# Shaping a minibinder for a DUF3263 protein

The binder covers a mostly helical surface of a DUF3263 domain-containing protein from Actinomycetes, where hydrophobic and aromatic side chains lie among charged ones.

Target sequence: MLSAQDRAALDLEARFWHFAGTKEMAIRRELGESPIRHYQRVVRLLGDPEAIAYAPMTCARLRAVLERRQRRVA

Starting design, an 87-residue minibinder: MSKEAKELLELIFEYLKKQGEEEKIDKFEKRFKRMASEFKDEFEKDVAEFLKDYKKKSPKTRELTMKIFAALFKESIELEEEEEEEQ

Folding the sequences together gives this model.
Amino acid sequence: MLSAQDRAALDLEARFWHFAGTKEMAIRRELGESPIRHYQRVVRLLGDPEAIAYAPMTCARLRAVLERRQRRVA
Amino acid sequence: MSKEAKELLELIFEYLKKQGEEEKIDKFEKRFKRMASEFKDEFEKDVAEFLKDYKKKSPKTRELTMKIFAALFKESIELEEEEEEEQ
């Protein structure tokens, strides 16, 4: 079951970010978490079918980041 | 940094070496240490929880976990590099 915090983390990742510092400030101010905690949450959510059902395009984008680097090496 | 924080950093370094991305180790270390300095006890607590959860996973799941975690870190580093180049 997705918590409100889980959904908020996915909503944050759905936003377009130009600057890493601005994203980290939003994580602290809007989610109340360190970037480590946030990344840990996202890692768990990318493997959670309910998170994928909630934010399919966001999860697909994040997974595509992983595949971009792997395909280049192959 | 705590013992747990160093352990996580070493896991990230081992992952980067396996991926042939050893040249990124210095940038990962700098960013990791910056987070530790800015978040202090909160960072240490979060790292300890990450490792506790990570160690409960199967070897296959741990590999996937580190792959995703490192990719999110790399995205953050890439955004930082673009900022520097555009200035």
């Amino acid at each position: 079951m997705l918590s409100a915090q889980d959904r908020a983390a996915l909503d944050l990742e759905a936003r377009f970010w130009h600057f890493a510092g601005t994203k980290e400030m939003a994580i602290r101010r809007e989610l109340g978490e360190s970037p480590i905690r946030h990344y840990q949450r996202v890692v768990r959510l990318l493997g959670d079918p309910e998170a994928i059902a909630y934010a399919p395009m966001t999860c697909a984008r994040l997974r595509a980041v992983l595949e971009r680097r792997q395909r280049r090496v192959a | 940094m705590s013992k747990e924080a160093k352990e996580l950093l070493e896991l990230i370094f081992e992952y980067l070496k396996k991926q042939g991305e050893e040249e990124k180790i210095d940038k990962f270390e700098k960013r990791f240490k910056r987070m530790a300095s800015e978040f202090k006890d909160e960072f240490e607590k979060d790292v300890a929880e990450f490792l506790k959860d990570y160690k409960k996973k199967s070897p296959k799941t741990r590999e996937l976990t580190m792959k995703i975690f490192a990719a999110l870190f790399k995205e953050s580093i890439e955004l930082e590099e673009e900022e520097e180049e555009e200035q």

All structures and binding changes here are computed predictions rather than laboratory observations. Each step mutates the running best and is compared with it, and only helpful steps are carried forward. Residues belong to the binder unless marked as the target's.

## Contacts across helices 2, 3 and 4

Q: Phe50 rests on target Gln40, while Glu83 touches target Phe19 and hydrogen-bonds to the backbone of target Ala20. What does F50Q+E83F do?

A: It is predicted to be harmful. No reliable binding arrangement emerges, so contacts cannot explain why.

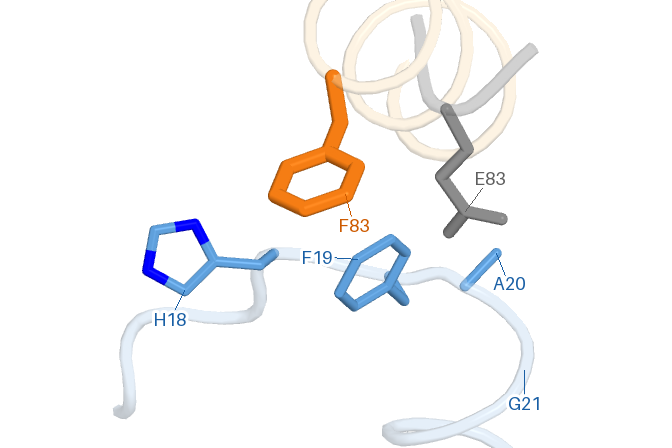
E83F beside target Phe19 and Ala20, with the old side chain gray, the new one orange and target residues blue. Dashes in these pictures mark polar contacts in a single prediction; the text counts only contacts that most of the models share.

Q: Phe50, Phe69 and Leu79 touch target Gln40, Tyr39 and Ala20 respectively, and Glu78 pairs with target Arg68 and Arg69. How does F50L+F69Y+E78K+L79Y fare?

A: The set is predicted to be harmful. The binder's placement is uncertain, and no single mutation can be blamed.

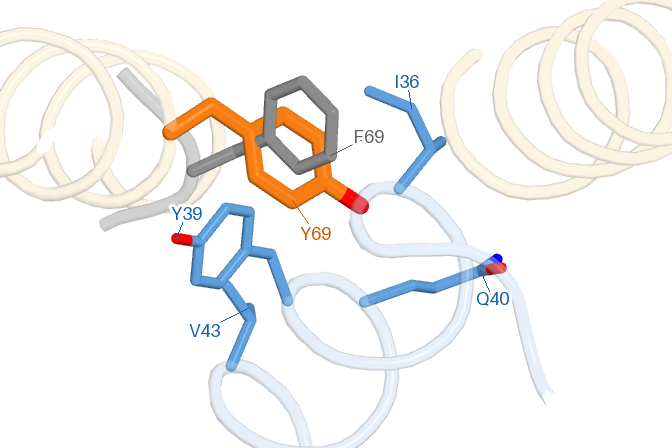
F69Y near target Ile36 and Tyr39.

Q: Met35, in helix 2, lies against target Pro35. What about M35L?

A: The swap is predicted to be harmless but brings no gain, so it is dropped. Leucine keeps the contact, probably because it is similarly hydrophobic.

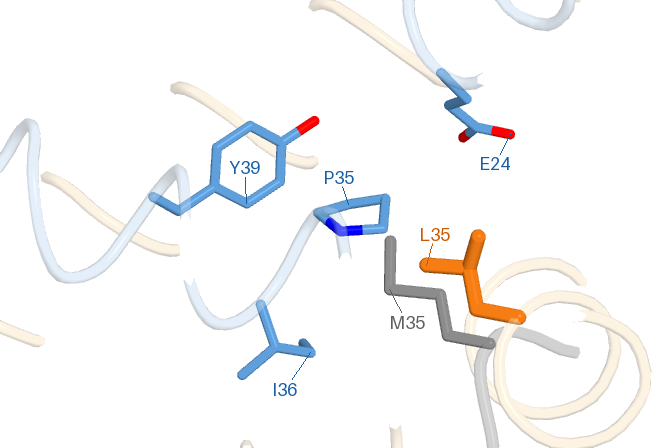
M35L beside target Pro35.

Q: Asp46 hydrogen-bonds to target Ser34 and touches target Ile36 and Arg37; Leu72 meets target Tyr39 and Val42. What follows from D46F+L72F?

A: The pair is predicted to be very harmful and yields no dependable complex. Phenylalanine cannot make aspartate's hydrogen bond, which may contribute.

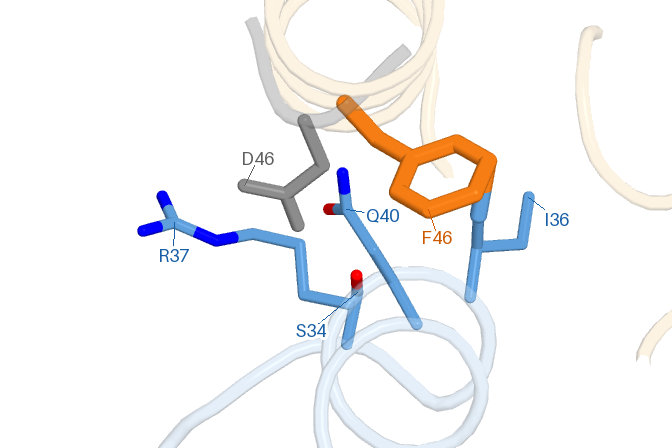
D46F near target Ser34 and Arg37.

## The binder's loop and the region around target Tyr39

Q: Glu42, in a loop, grazes target Gly32, Glu33 and Ser34, while Phe73 leans on target Tyr39. What does E42I+F73M do?

A: Predicted to be helpful, it becomes the running best. Ile42 settles against target Glu33, Met73 keeps the tyrosine contact, and Leu8 reaches target Ile36. Removing a negative charge beside a glutamate may allow closer packing.

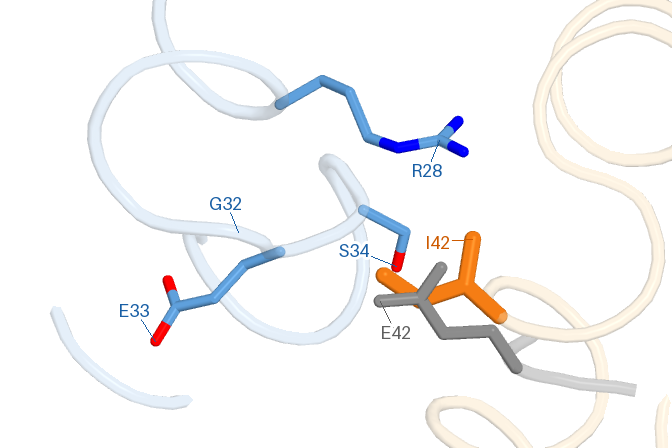
E42I beside target Glu33 and Ser34.

Q: In helix 4, Ala70 has no lasting target contact and Ser76 hydrogen-bonds to target Tyr39. What about A70V+S76D?

A: This step is predicted to be helpful and is kept. Asp76 retains the hydrogen bond and adds a salt bridge to target Lys23, while Leu79 gains target Trp17. Val70 stays off the interface, so the charge pair is the likelier cause, though it is not tested alone.

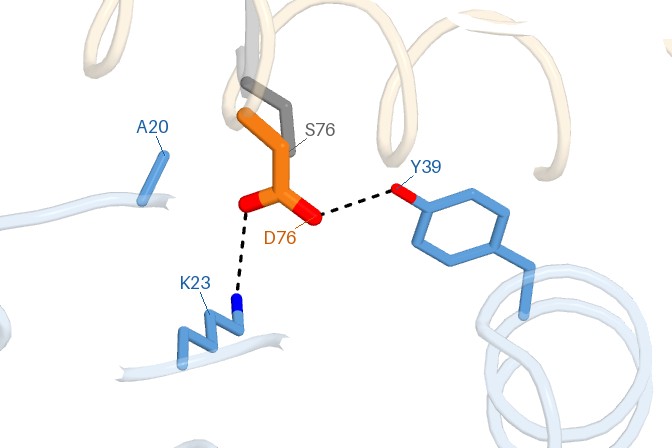
S76D with target Lys23 and Tyr39.

Q: Arg31 pairs with target Glu24, and Glu38 sits near that same acid while making a backbone hydrogen bond to target Arg28. Phe43 touches target Ile36, and Lys18 has no steady partner. How does K18F+R31W+E38I+F43V fare?

A: It is predicted to be harmful. Trp31 finds target Pro35 and Ile36, but Phe18 and Ile38 hold nothing and Val43 only brushes target Ser34. The lost salt bridge and phenylalanine packing may outweigh the new contacts.

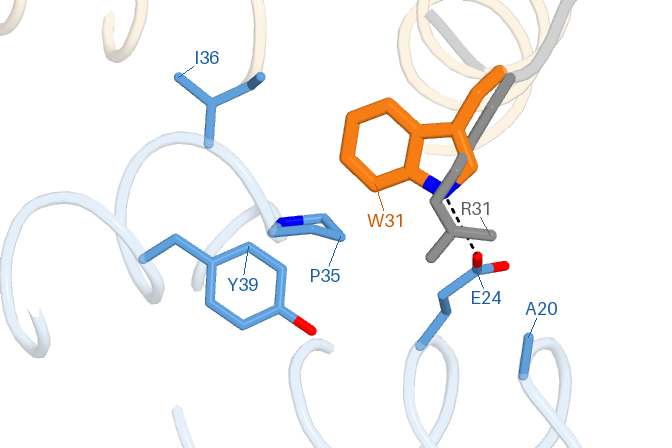
R31W near target Glu24, Pro35 and Ile36.

Q: Phe50, Glu75 and Glu83 touch target Gln40, Val65 and Phe19 respectively; Glu21 lies off the interface. What does E21A+F50H+E75L+E83K do?

A: The combination is predicted to be very harmful. Leu75 and Lys83 keep those partners, but His50 hardly reaches the target. Looser packing at target Gln40 may contribute, despite a new hydrogen bond from Asp53.

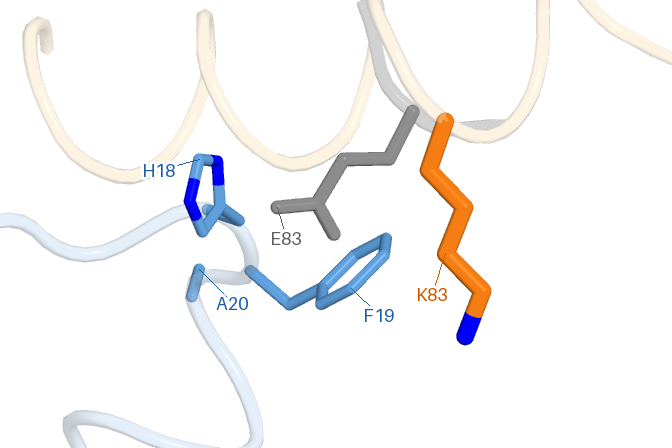
E83K beside target Phe19.

## Around target Pro35 and Ile36

Q: Phe43 covers target Ile36, and Leu72 contacts target Tyr39 and Val42. What comes of F43I+L72F?

A: It is predicted to be harmful. Both positions keep their partners and Phe72 adds target Leu62 and Val65, but Asp76 loses its salt bridge and Met73 leaves target Tyr39. The larger ring may displace its neighbours.

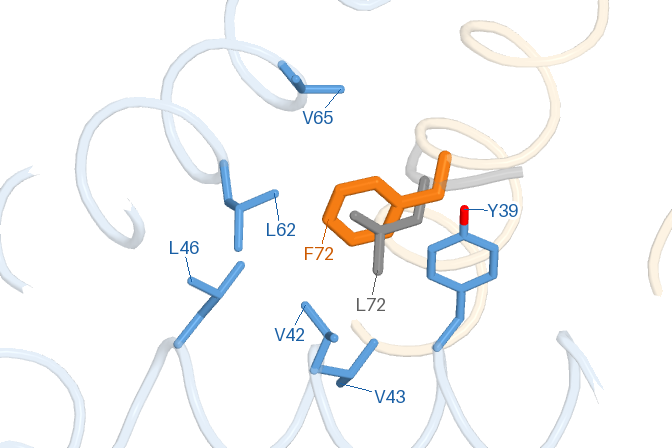
L72F among target Tyr39, Val42, Leu62 and Val65.

Q: Asp46 hydrogen-bonds to target Ser34, Asp76 pairs with target Lys23, and Phe50 and Glu83 touch target Gln40 and Phe19. What about D46T+F50K+D76K+E83W?

A: This step is predicted to be very harmful, with no trustworthy placement. Lysines introduced near target Arg37 and Lys23 could be repelled.

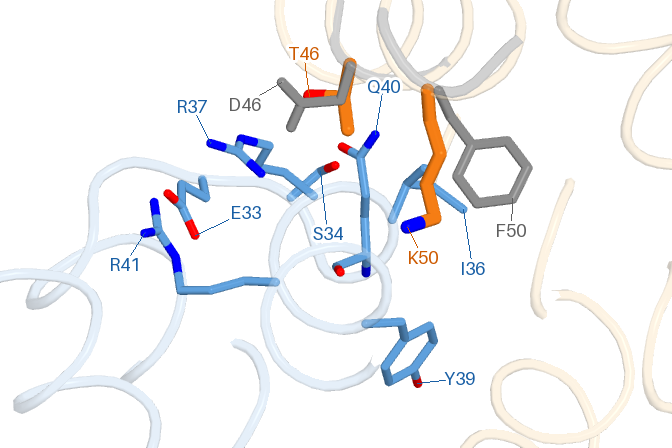
D46T+F50K laid onto the earlier design's pose, near target Ser34, Arg37 and Gln40.

Q: Phe43, Val47 and Phe69 surround target Ile36, Phe69 also meets target Tyr39, and Glu83 touches target Phe19. How does F43T+V47M+F69I+E83M fare?

A: Together they are predicted to be very harmful. The complex is poorly defined, perhaps because so much of one hydrophobic cluster is reshaped.

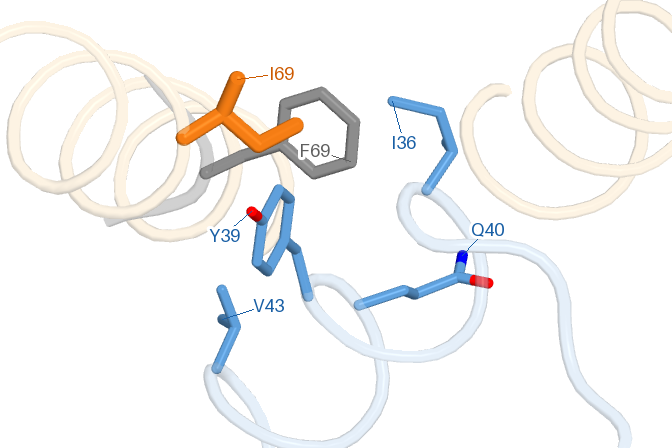
F69I near target Ile36 and Tyr39.

Q: Met35 now touches both target Pro35 and Ile36. What does M35L do in this setting?

A: Here it is predicted to be helpful and joins the running best. Leu35 touches only the proline and Leu8 leaves target Ile36, but Asp41 gains a salt bridge to target Arg28. The benefit may be indirect and depend on the mutations kept since the first attempt.

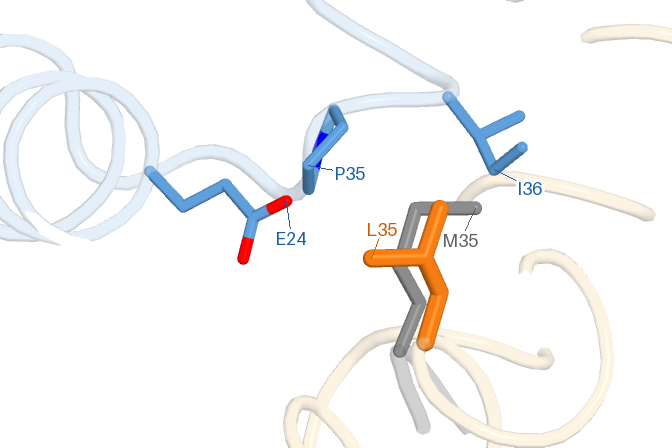
M35L with target Glu24, Pro35 and Ile36.

Q: Leu8 skims target Ile36, and Asp46 hydrogen-bonds to the side chain and backbone of target Ser34. What about L8V+D46F?

A: The pair is predicted to be very harmful, and no clear pose results. Every step replacing Asp46 ends this way, suggesting that its hydrogen bonds matter, although it never changes alone.

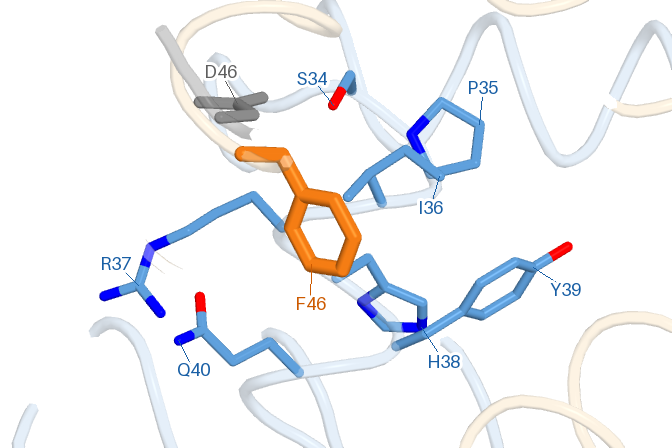
D46F laid onto the earlier design's pose, near target Ser34, Ile36 and Arg37.

## The charged rim and the target's aromatic loop

Q: Phe39 spans target Glu24, Arg28, Ser34 and Pro35, while Glu75 touches target Val65. What does F39S+E75W do?

A: It is predicted to be very harmful. Trp75 adds target Arg69, but Ser39 offers only a hydrogen bond to target Arg28, and Leu79 loses target Trp17 and His18. Serine probably cannot replace the ring's broad packing.

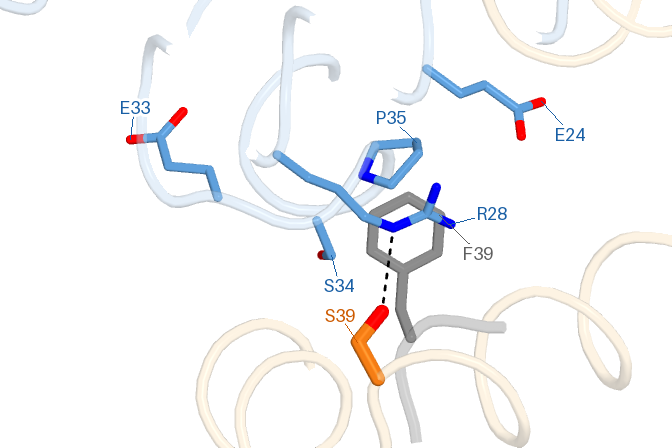
F39S near target Arg28 and Pro35.

Q: Arg31 pairs with target Glu24 and hydrogen-bonds to target Tyr39; Thr65 rests on target Val43. How does R31L+T65L fare?

A: This step is predicted to be very harmful. Both leucines make only glancing contact, and leaving target Glu24 without a positive partner is a plausible cost.

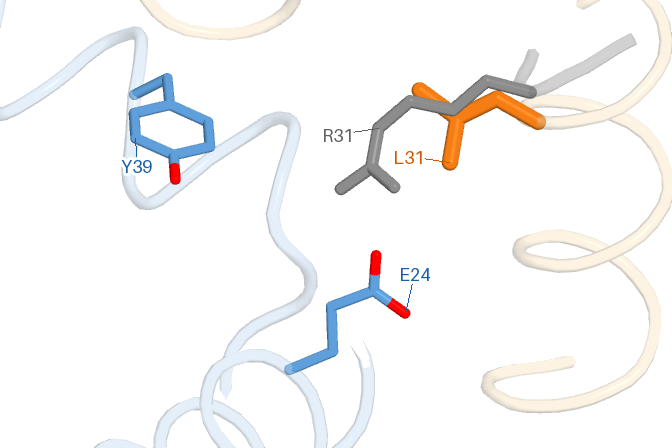
R31L with target Glu24 and Tyr39.

Q: Glu49, in helix 3, grazes target Gln40, and Glu86 has no stable contact. What about E49D+E86L?

A: The pair is predicted to be helpful and is carried forward. Leu86 stays free, while Asp49 and Asp46 both form salt bridges with target Arg37. The shorter acid may fit this arginine better, even with the positive Lys45 now nearby.

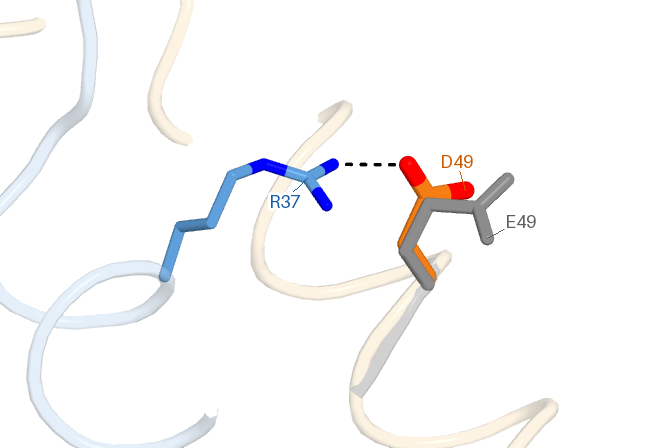
E49D beside target Arg37.

Q: Met73 touches target Tyr39, and Leu79 lies across target Trp17, His18, Phe19 and Ala20. What follows from M73L+L79V?

A: It is predicted to be harmful. Leu73 holds its contact but Val79 loses hold, probably being too short to reach the aromatic loop.

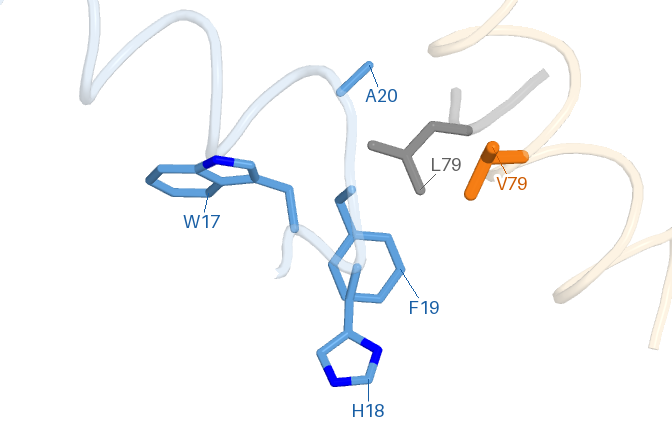
L79V near target Trp17, His18, Phe19 and Ala20.

Q: Arg31 engages target Glu24 and Tyr39, Glu38 sits by target Glu24 and Arg28, and Glu75 meets target Val65 and Arg68. Tyr15 is off the interface. What does Y15E+R31F+E38R+E75R do?

A: Predicted to be helpful, it becomes the running best. Phe31 makes little contact and Glu15 none that lasts, but Arg38 takes over the salt bridge to target Glu24. Arg75 pairs with target Glu13, though it approaches the positive target Lys23. Better charge matching may explain the gain.

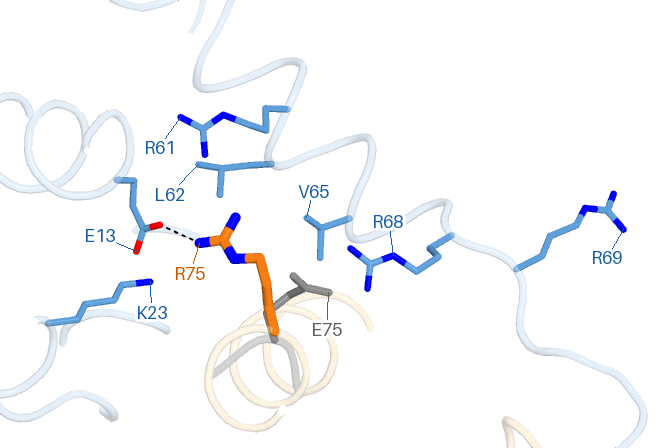
E75R near target Glu13, Lys23 and Val65.

Q: Met73 touches target Tyr39, Arg75 pairs with target Glu13, Leu79 covers the aromatic loop, and Glu80 brushes target Ala20. What about M73K+R75Q+L79Y+E80I?

A: The set is predicted to be very harmful. Ile80 rests on the alanine, but Lys73 scarcely touches the target, Gln75 loses the salt bridge and Tyr79 misses target Trp17. These losses may add up.

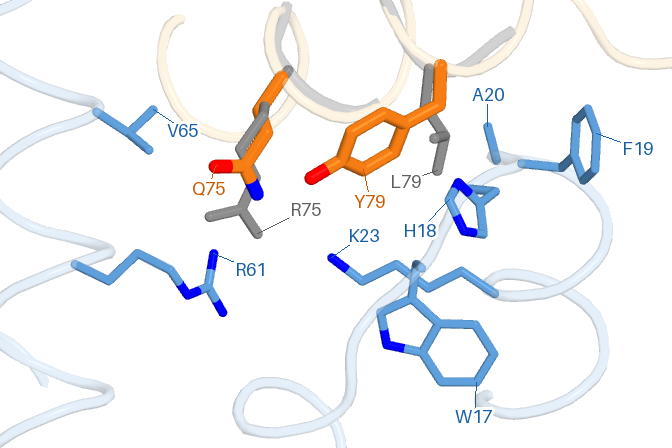
L79Y+R75Q near target Trp17, Phe19, Lys23 and Val65.

## The whole interface

The overall best design carries Y15E+R31F+M35L+E38R+E42I+E49D+A70V+F73M+E75R+S76D+E86L. It is predicted to bind far better than the starting design, with a confidently modelled interface.

Final sequence: MSKEAKELLELIFEELKKQGEEEKIDKFEKFFKRLASRFKDIFEKDVADFLKDYKKKSPKTRELTMKIFVALMKRDIELEEEEEELQ

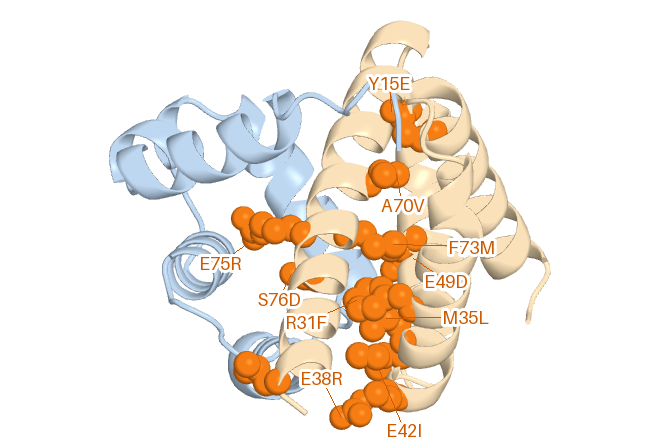
The final complex, target pale blue and binder pale orange, with side chains that differ from the start as orange spheres.

The predictions favor a hydrophobic centre: Phe43, Val47 and Phe69 around target Ile36, Leu35 and Phe39 over target Pro35, and Leu72 and Met73 against target Tyr39. Further out, they favor nonpolar packing from Ile42 on target Glu33, Phe50 on target Gln40 and Leu79 on the aromatic loop.

Around this centre they favor complementary charges: short acids at binder positions 46 and 49 for target Arg37, another at 76 for target Lys23, and arginines at 38 and 75 for target Glu24 and Glu13.

They disfavor replacing Asp46 or Phe50, shrinking Phe39, Phe43 or Leu79, putting a ring at binder position 72 or 79, and leaving target Glu24 unpaired. Since nearly all mutations come in groups, these preferences for single positions remain inferences.